# Reshaping a minibinder against TsaE

The target is the tRNA threonylcarbamoyladenosine biosynthesis protein TsaE from a Flavobacteriaceae bacterium.

Target sequence: MEFEYDLNNIEKASELVLKSSKSNILLFSGVIGAGKTTLIKQLCKNLGVIDTVNSPTYNLINEYITKESTVFHMDLFRIEKIEEINNLGLLDYLASKNKVIIEWPEIIIDQLNQNYSHITIDYIGDDKRKITIKNR

Starting binder sequence: SRERRRRAARIIKTTRLIDLLGIARRLMARGEHDEARAMSEGMVEFAEGGPESLGQLENTVAYLWPYLTDEERREAQAALDALRAIQ

This is the structural model for those sequences.
């Protein structure tokens, strides 16, 4: 599934991502500057997250609470060694029924055994992005 | 076993992608934003696969060569060589 969006309709784009994603494991791919975190902020807002949503670069994982569930947000950008993935306890988060949002999944995607939804964001100029969603 | 070899290849792939991502981080820290973006594009495309994706990643590193330090050049070449070896 593919569609385009910009900041004027990012809320609708987020709704469509949530509706089109068949898994609680959401993998967000895109180059530096593609707008992954901006879309994830809106996505979390649509899920009922009240907390400030930031890139979890310092702790690698942020936890956000909603009325109905917990959302885990991981950003693998700052990983320096494969042992850090094991130390995070990634498998425990993936086994939960809560949503798990992962930025920079390229590092671990071949190691996943679970079904996931892969969201790719391409910057296509002038504040416009293209989203591709593949359910695996 | 064949399964042990496949698992070892996945570990090598993850390790070398982490190394390349580290180079992209350092490019960003130096203000080489277009170059960091290009590296990240090559990595995203490589992870999506395809018969020429490693060759395209190699071409990206070659394009970025003037922007890399000597240490980064050695690291990138070692990563590409390891990725080629597990094809």
């Amino acid at each position: 599934m593919e569609f385009e969006y910009d900041l004027n309709n990012i809320e609708k784009a987020s709704e469509l991502v949530l509706k089109s994603s068949k898994s609680n494991i959401l993998l967000f791919s895109g180059v530096i500057g593609a707008g992954k975190t901006t879309l994830i902020k809106q996505l979390c807002k649509n899920l009922g997250v009240i907390d400030t949503v930031n890139s979890p670069t310092y702790n690698l994982i942020n936890e956000y609470i909603t009325k109905e569930s917990t959302v885990f947000h991981m950003d693998l950008f700052r990983i320096e060694k494969i042992e850090e993935i094991n130390n995070l306890g990634l498998l425990d988060y993936l086994a939960s029924k809560n949503k798990v949002i992962i930025e920079w999944p390229e590092i671990i995607i071949d190691q996943l055994n679970q079904n996931y939804s892969h969201i790719t964001i391409d910057y296509i100029g002038d504040d416009k992005r293209k989203i591709t969603i593949k359910n695996r | 076993s064949r399964e042990r070899r496949r698992r070892a290849a996945r570990i090598i792939k993850t390790t070398r992608l982490i190394d390349l991502l580290g180079i992209a981080r350092r490019l960003m820290a130096r203000g080489e934003h277009d170059e960091a973006r290009a590296m990240s594009e090559g990595m995203v495309e490589f992870a999506e696969g395809g018969p020429e994706s490693l060759g395209q990643l190699e071409n990206t590193v070659a394009y970025l060569w003037p922007y890399l330090t000597d240490e980064e050049r050695r690291e990138a070449q070692a990563a590409l060589d390891a990725l080629r070896a597990i094809q």

All structures and binding changes described here are computed predictions, not experimental observations.

## Helix 1 along the target's R78, F77 and I107

The first design makes the swap A29E in binder helix 1, where alanine has no lasting contact with the target. If this swap were made, binding would probably be compromised. The glutamate forms a salt bridge with target R78, but binder T14 and R37 lose their hydrogen bonds to the target backbone. The new charge pair may pull the binder away from a better fit.

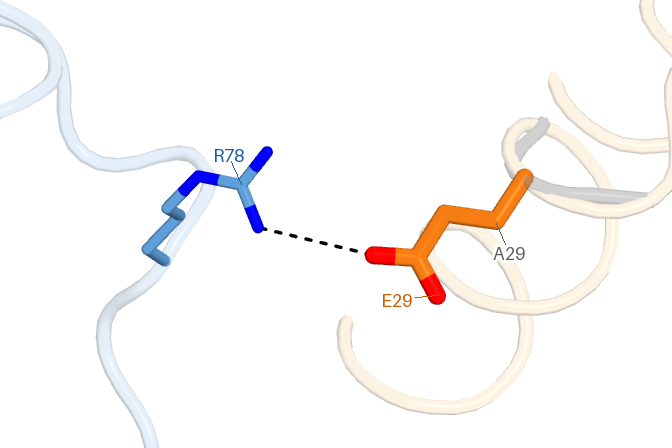
A29E near target R78, with the old binder laid onto the new pose; close-ups show old side chains in gray, new ones in orange and target residues in blue. In every panel, a dashed line is a polar contact in that particular model; only those that persist from model to model count as bonds in the text.

L21F enlarges a helix 1 leucine that rests against target F77, W104 and I107. This variant should bind less tightly than the starting design. Phenylalanine reaches the same partners, so its rigid ring may simply suit this hydrophobic patch less well.

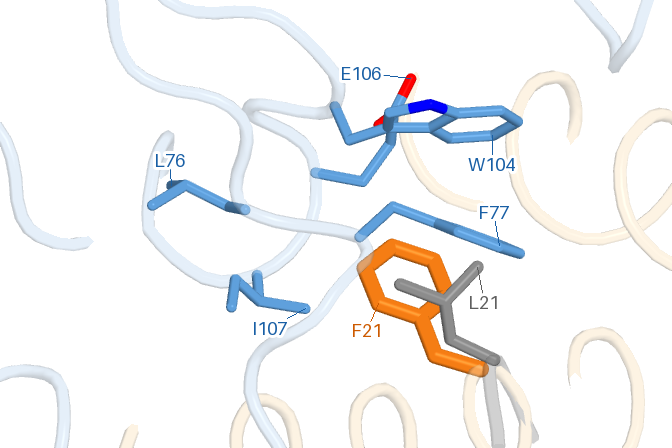
L21F among target F77, W104 and I107.

Consider T14S, at a helix 1 threonine that touches target I82 and I107 and hydrogen-bonds to Q111 and the I107 backbone. Predicted affinity is raised relative to the start, and the swap is carried forward. Serine keeps the hydrogen bonds while giving up the packing, suggesting that the hydroxyl does the useful work and the methyl group crowds the site.

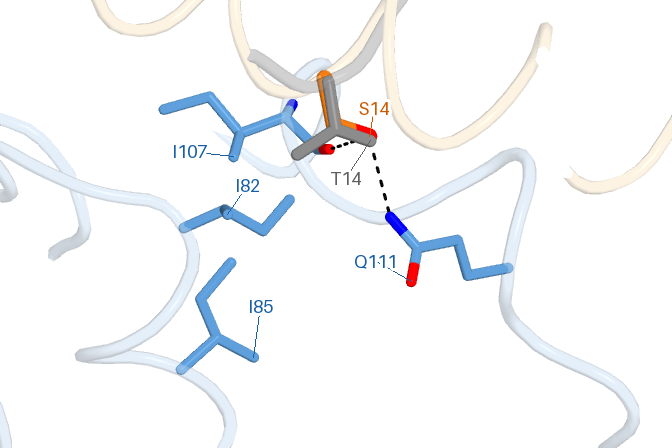
T14S beside target I82, I107 and Q111.

## The target's D110 and its aromatic patch

R10F+L21Y changes a helix 1 arginine lying against target D110, along with the leucine on target F77 and W104. If both swaps were made, binding would probably fall below that of the best design so far. Binder F10 adds contact with target I108 and Q111, and binder Y21 reaches target I107 and hydrogen-bonds to E106. However, binder S14 loses its bond to target Q111, which may outweigh the gains.

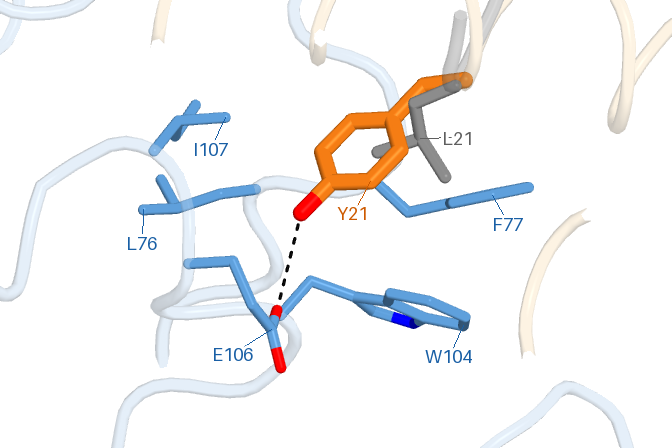
L21Y near target F77, W104, E106 and I107.

L21F+E41Q replaces the same leucine and a helix 2 glutamate that touches target V31. The variant should hold the target less tightly than the best design so far. Binder Q41 stays on V31, while F21 adds target I107. Since L21F is also unfavorable alone, the ring could explain the loss, leaving glutamine's effect unknown.

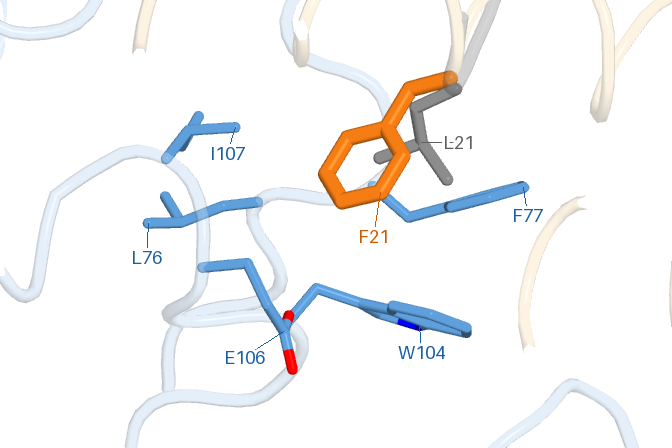
L21F, from the paired swap, against target F77, W104 and I107.

Take R10Q, which removes the binder's positive charge beside target D110. Relative to the best design so far, predicted affinity is sharply lowered. No reliable bound arrangement emerges, so contacts cannot explain the drop. Glutamine perhaps gives up attraction to the aspartate without offering much nonpolar surface in return.

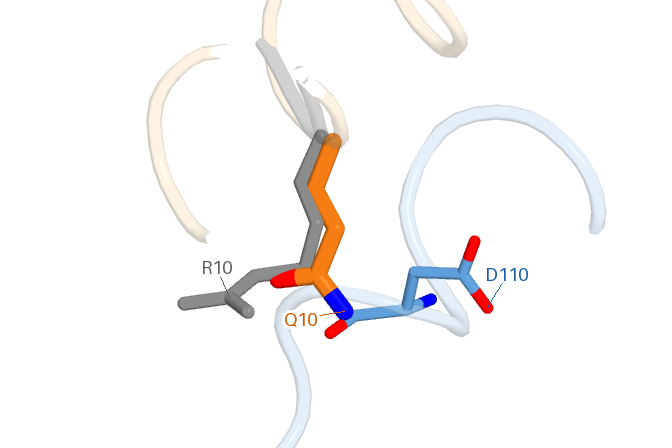
R10Q near target D110, with the variant laid onto the earlier design's pose.

## Helix 2 at the target's V31 and I32

R37M replaces a helix 2 arginine that leans on target V31 and hydrogen-bonds to the I32 backbone. With this swap, binding would probably be about the same, and it is not kept. Methionine preserves the V31 contact without the hydrogen bond, which suggests that the bond contributes little overall.

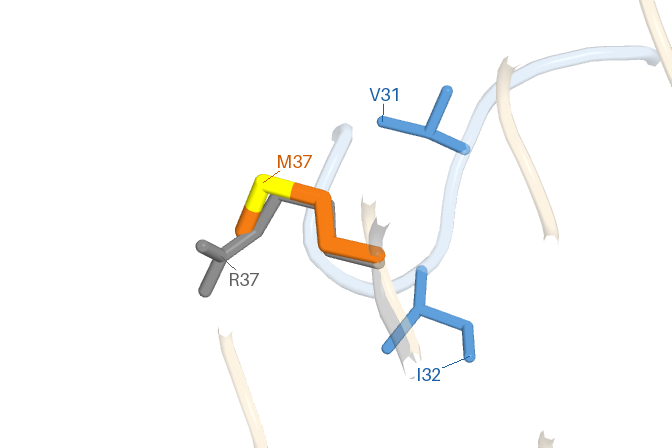
R37M beside target V31 and I32.

R37F puts a ring in place of that same arginine on the target's V31 and I32 loop. This variant should bind more weakly than the best design so far. Phenylalanine touches V31 just as methionine does, so the difference may lie in shape, with a flexible chain following the loop more easily.

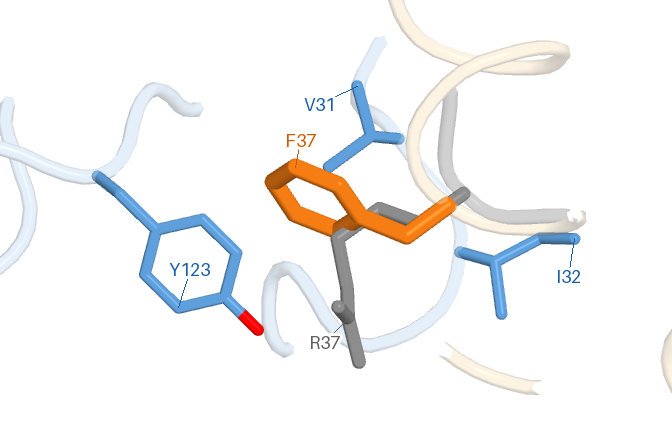
R37F with target V31, I32 and Y123.

## Helix 1 from the target's F77 loop to D110

Consider L21M+R25K, where the leucine contacts target F77 and W104, and the arginine lies against target F77 and the similarly charged R78. Modelled affinity is lowered relative to the best design so far. Binder K25 hydrogen-bonds to the backbone of target F77 and I79, while binder M21 trades target W104 for I107. Losing the tryptophan contact may be the cost, though neither swap is tested alone.

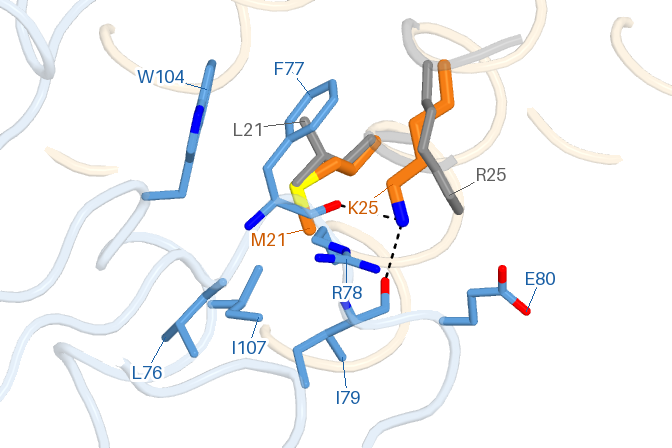
L21M+R25K near target F77, R78, I79, W104 and I107.

R10F+L17R alters the arginine on target D110 and a helix 1 leucine that only grazes target E106. If these swaps were made, binding would probably be severely compromised. The variant cannot be placed on the target with confidence. Arginine at binder position 17 might be hard to accommodate so near the hydrophobic patch, but its effect cannot be separated from that of R10F.

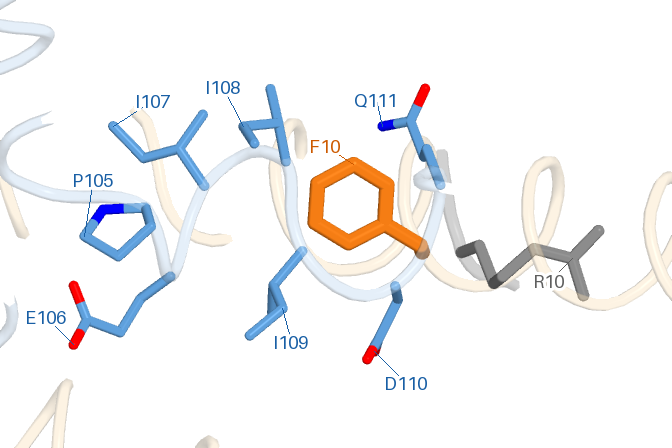
R10F near target I108, D110 and Q111, with the variant laid onto the earlier design's pose.

K13H replaces the helix 1 lysine that forms a salt bridge with target D110. The variant should bind far less tightly than the best design so far. Histidine still hydrogen-bonds to D110, but it is shorter and mostly uncharged at neutral pH. The aspartate appears to need a full positive charge from this position.

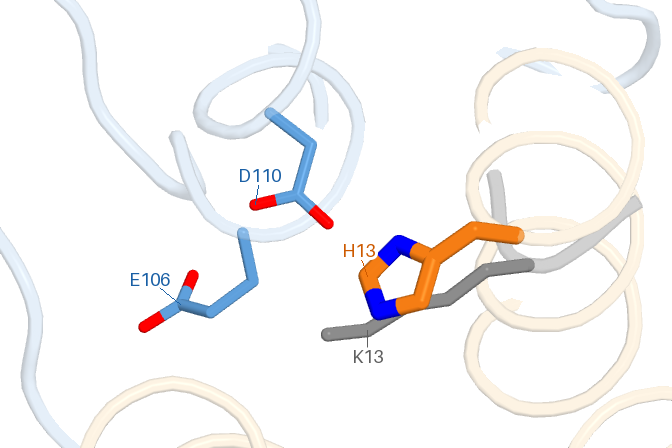
K13H beside target E106 and D110.

## The contact with target V31

Take E41N, which exchanges the binder glutamate on target V31 for a shorter, neutral side chain. Predicted affinity drops below that of the best design so far. Asparagine still touches V31, so the contacts offer no clear explanation.

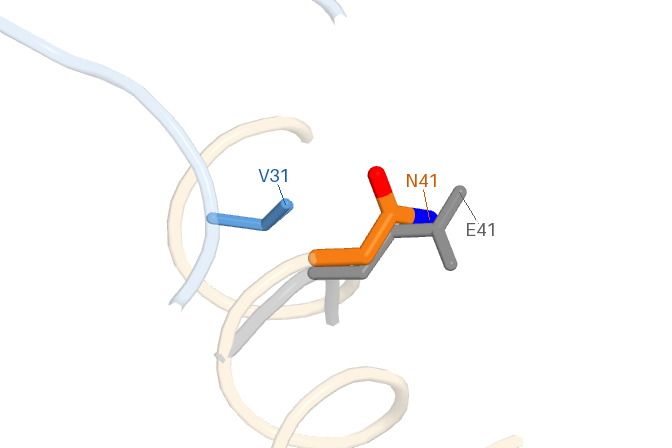
E41N next to target V31.

E41D shortens the same glutamate against target V31 but keeps its charge. If this swap were made, binding would probably suffer. Aspartate also maintains the contact. Because both shorter residues fare worse whatever their charge, glutamate's extra methylene may let it sit more comfortably against the valine.

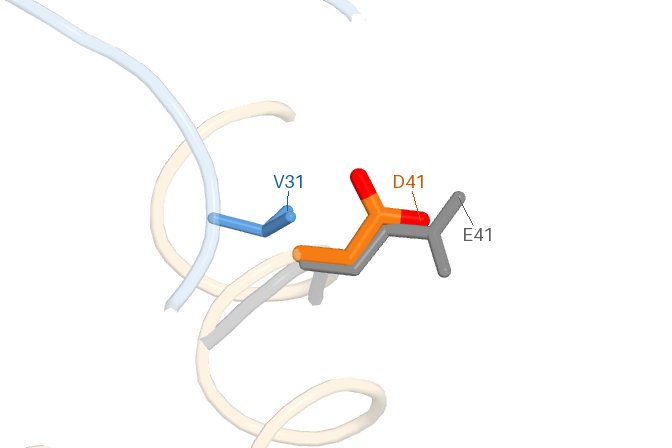
E41D next to target V31.

## Around the target's D110 and I32

R10K+K13Y changes both the binder arginine resting on target D110 and the lysine bridging to it. This variant should bind much more weakly than the best design so far. Binder K10 shifts to target Q111, and binder Y13 touches D110 without a salt bridge. The result agrees with K13H, although either swap could contribute.

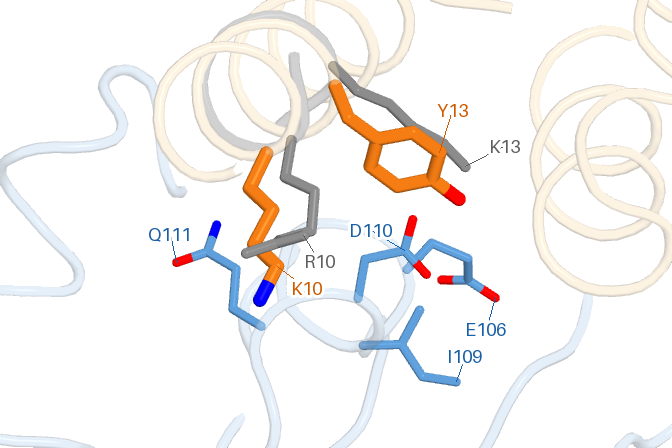
R10K+K13Y near target D110 and Q111.

Consider R37D+S40M in helix 2. Both original residues hydrogen-bond to the backbone of target I32, with the arginine also touching target V31 and the serine nestling against target I32 and W104. Computed affinity is greatly lowered, and no dependable model of the complex results. Methionine may overfill the serine's space, or aspartate may be too short and polar to cover V31.

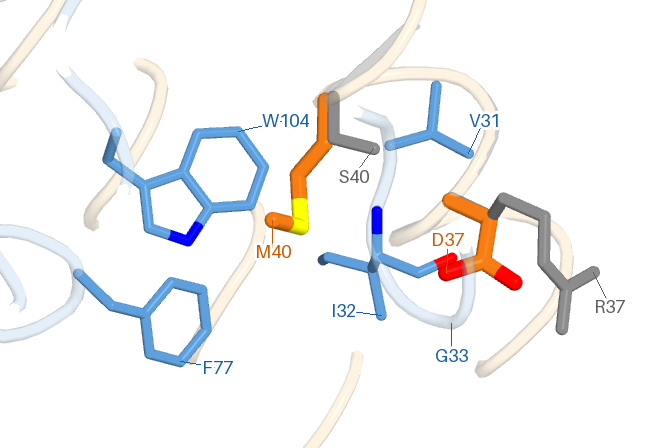
R37D+S40M near target V31, I32 and W104, with the variant laid onto the earlier design's pose.

R10I puts a branched, nonpolar side chain in place of the arginine on target D110. If this swap were made, binding would probably improve, and it joins T14S in the best design so far. Isoleucine lies against both D110 and Q111 of the target. Read alongside R10Q, this suggests that the charge is dispensable when compact hydrophobic packing replaces it.

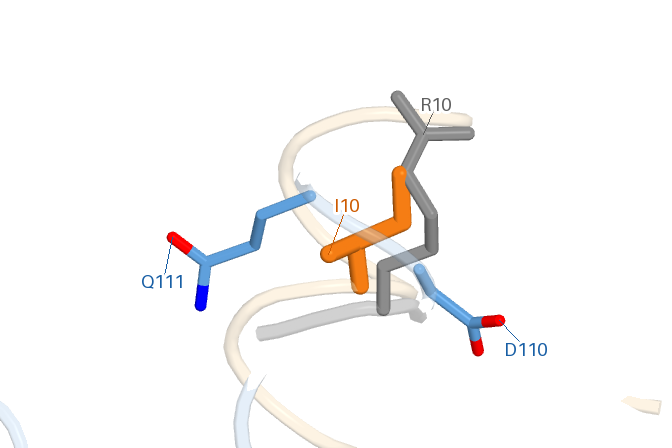
R10I beside target D110 and Q111.

## Hydrophobic surfaces at the target's I82 and W104

K13M+I18L replaces the lysine paired with target D110 and a helix 1 isoleucine seated among target I79, E80, I82 and I107. The variant should bind far less tightly than the best design so far. Its position on the target is too uncertain to reveal contacts. Methionine cannot form the salt bridge, a plausible cause given K13H, but leucine's different branching may matter too.

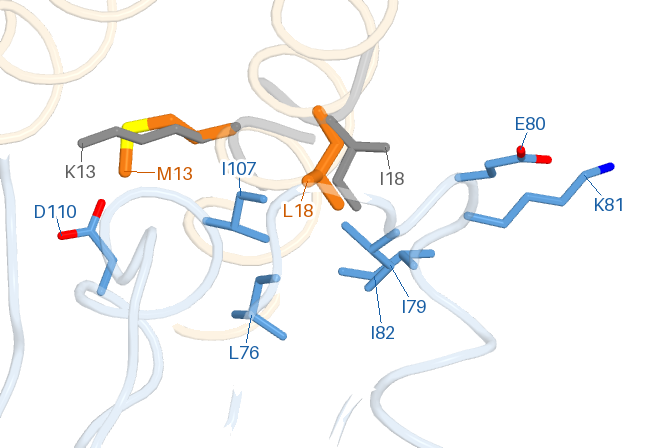
K13M+I18L near target I79, I82, I107 and D110, with the variant laid onto the earlier design's pose.

Consider V44I+E72D, where the helix 2 valine touches target E106 and the helix 4 glutamate makes no consistent target contact. Predicted affinity is raised relative to the best design so far, and both swaps are kept. Binder I44 spans target G30, V31, W104 and E106, while D72 remains out of contact. Elsewhere, binder L17 gains target I107, and binder R25 loses a hydrogen bond to the target I79 backbone. Isoleucine plausibly fills spare room, but neither swap is isolated, so the gain belongs to the pair.

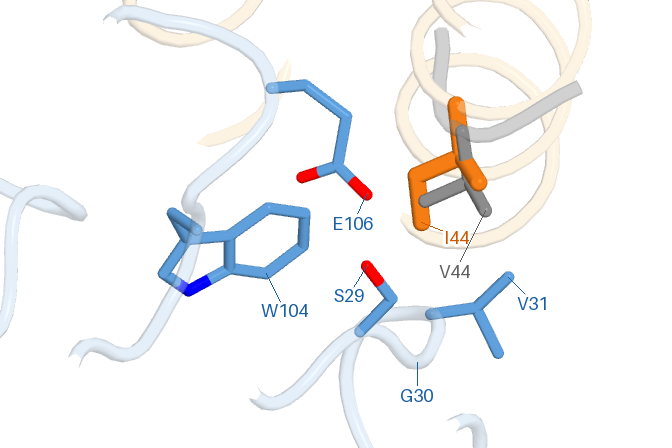
V44I among target G30, V31, W104 and E106.

## The whole interface

The best design overall carries R10I+T14S+V44I+E72D. It is predicted to bind far better than the start, with a confidently modelled interface.

Final binder sequence: SRERRRRAAIIIKSTRLIDLLGIARRLMARGEHDEARAMSEGMIEFAEGGPESLGQLENTVAYLWPYLTDEDRREAQAALDALRAIQ

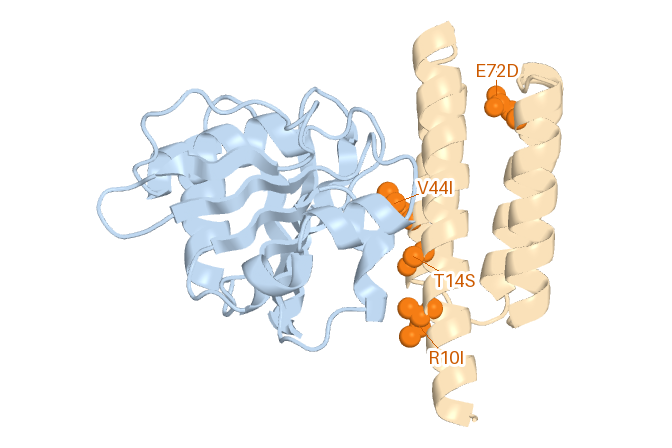
The final complex, with the target in pale blue, the binder in pale orange and side chains that differ from the start as orange spheres.

Along binder helix 1, the predictions favor a compact hydrophobic residue such as isoleucine at position 10, a lysine at 13 to pair with target D110, and a small hydroxyl at 14 to bond with target Q111 and the I107 backbone. Binder L17, I18 and L21 cover the nonpolar surface around target F77, I82, W104 and I107, with binder R25 alongside on the F77 loop.

Along helix 2, which faces target V31, I32 and W104, they favor a long, flexible side chain at 37 and glutamate at 41. Serine at 40 and isoleucine at 44 also appear suitable, though that evidence comes from paired swaps.

The predictions argue against removing the charge at binder position 13, putting glutamine at 10, adding aromatic rings at 21 or 37, or shortening the side chain at 41. They also caution against gaining a salt bridge, as with glutamate at 29, at the expense of existing contacts.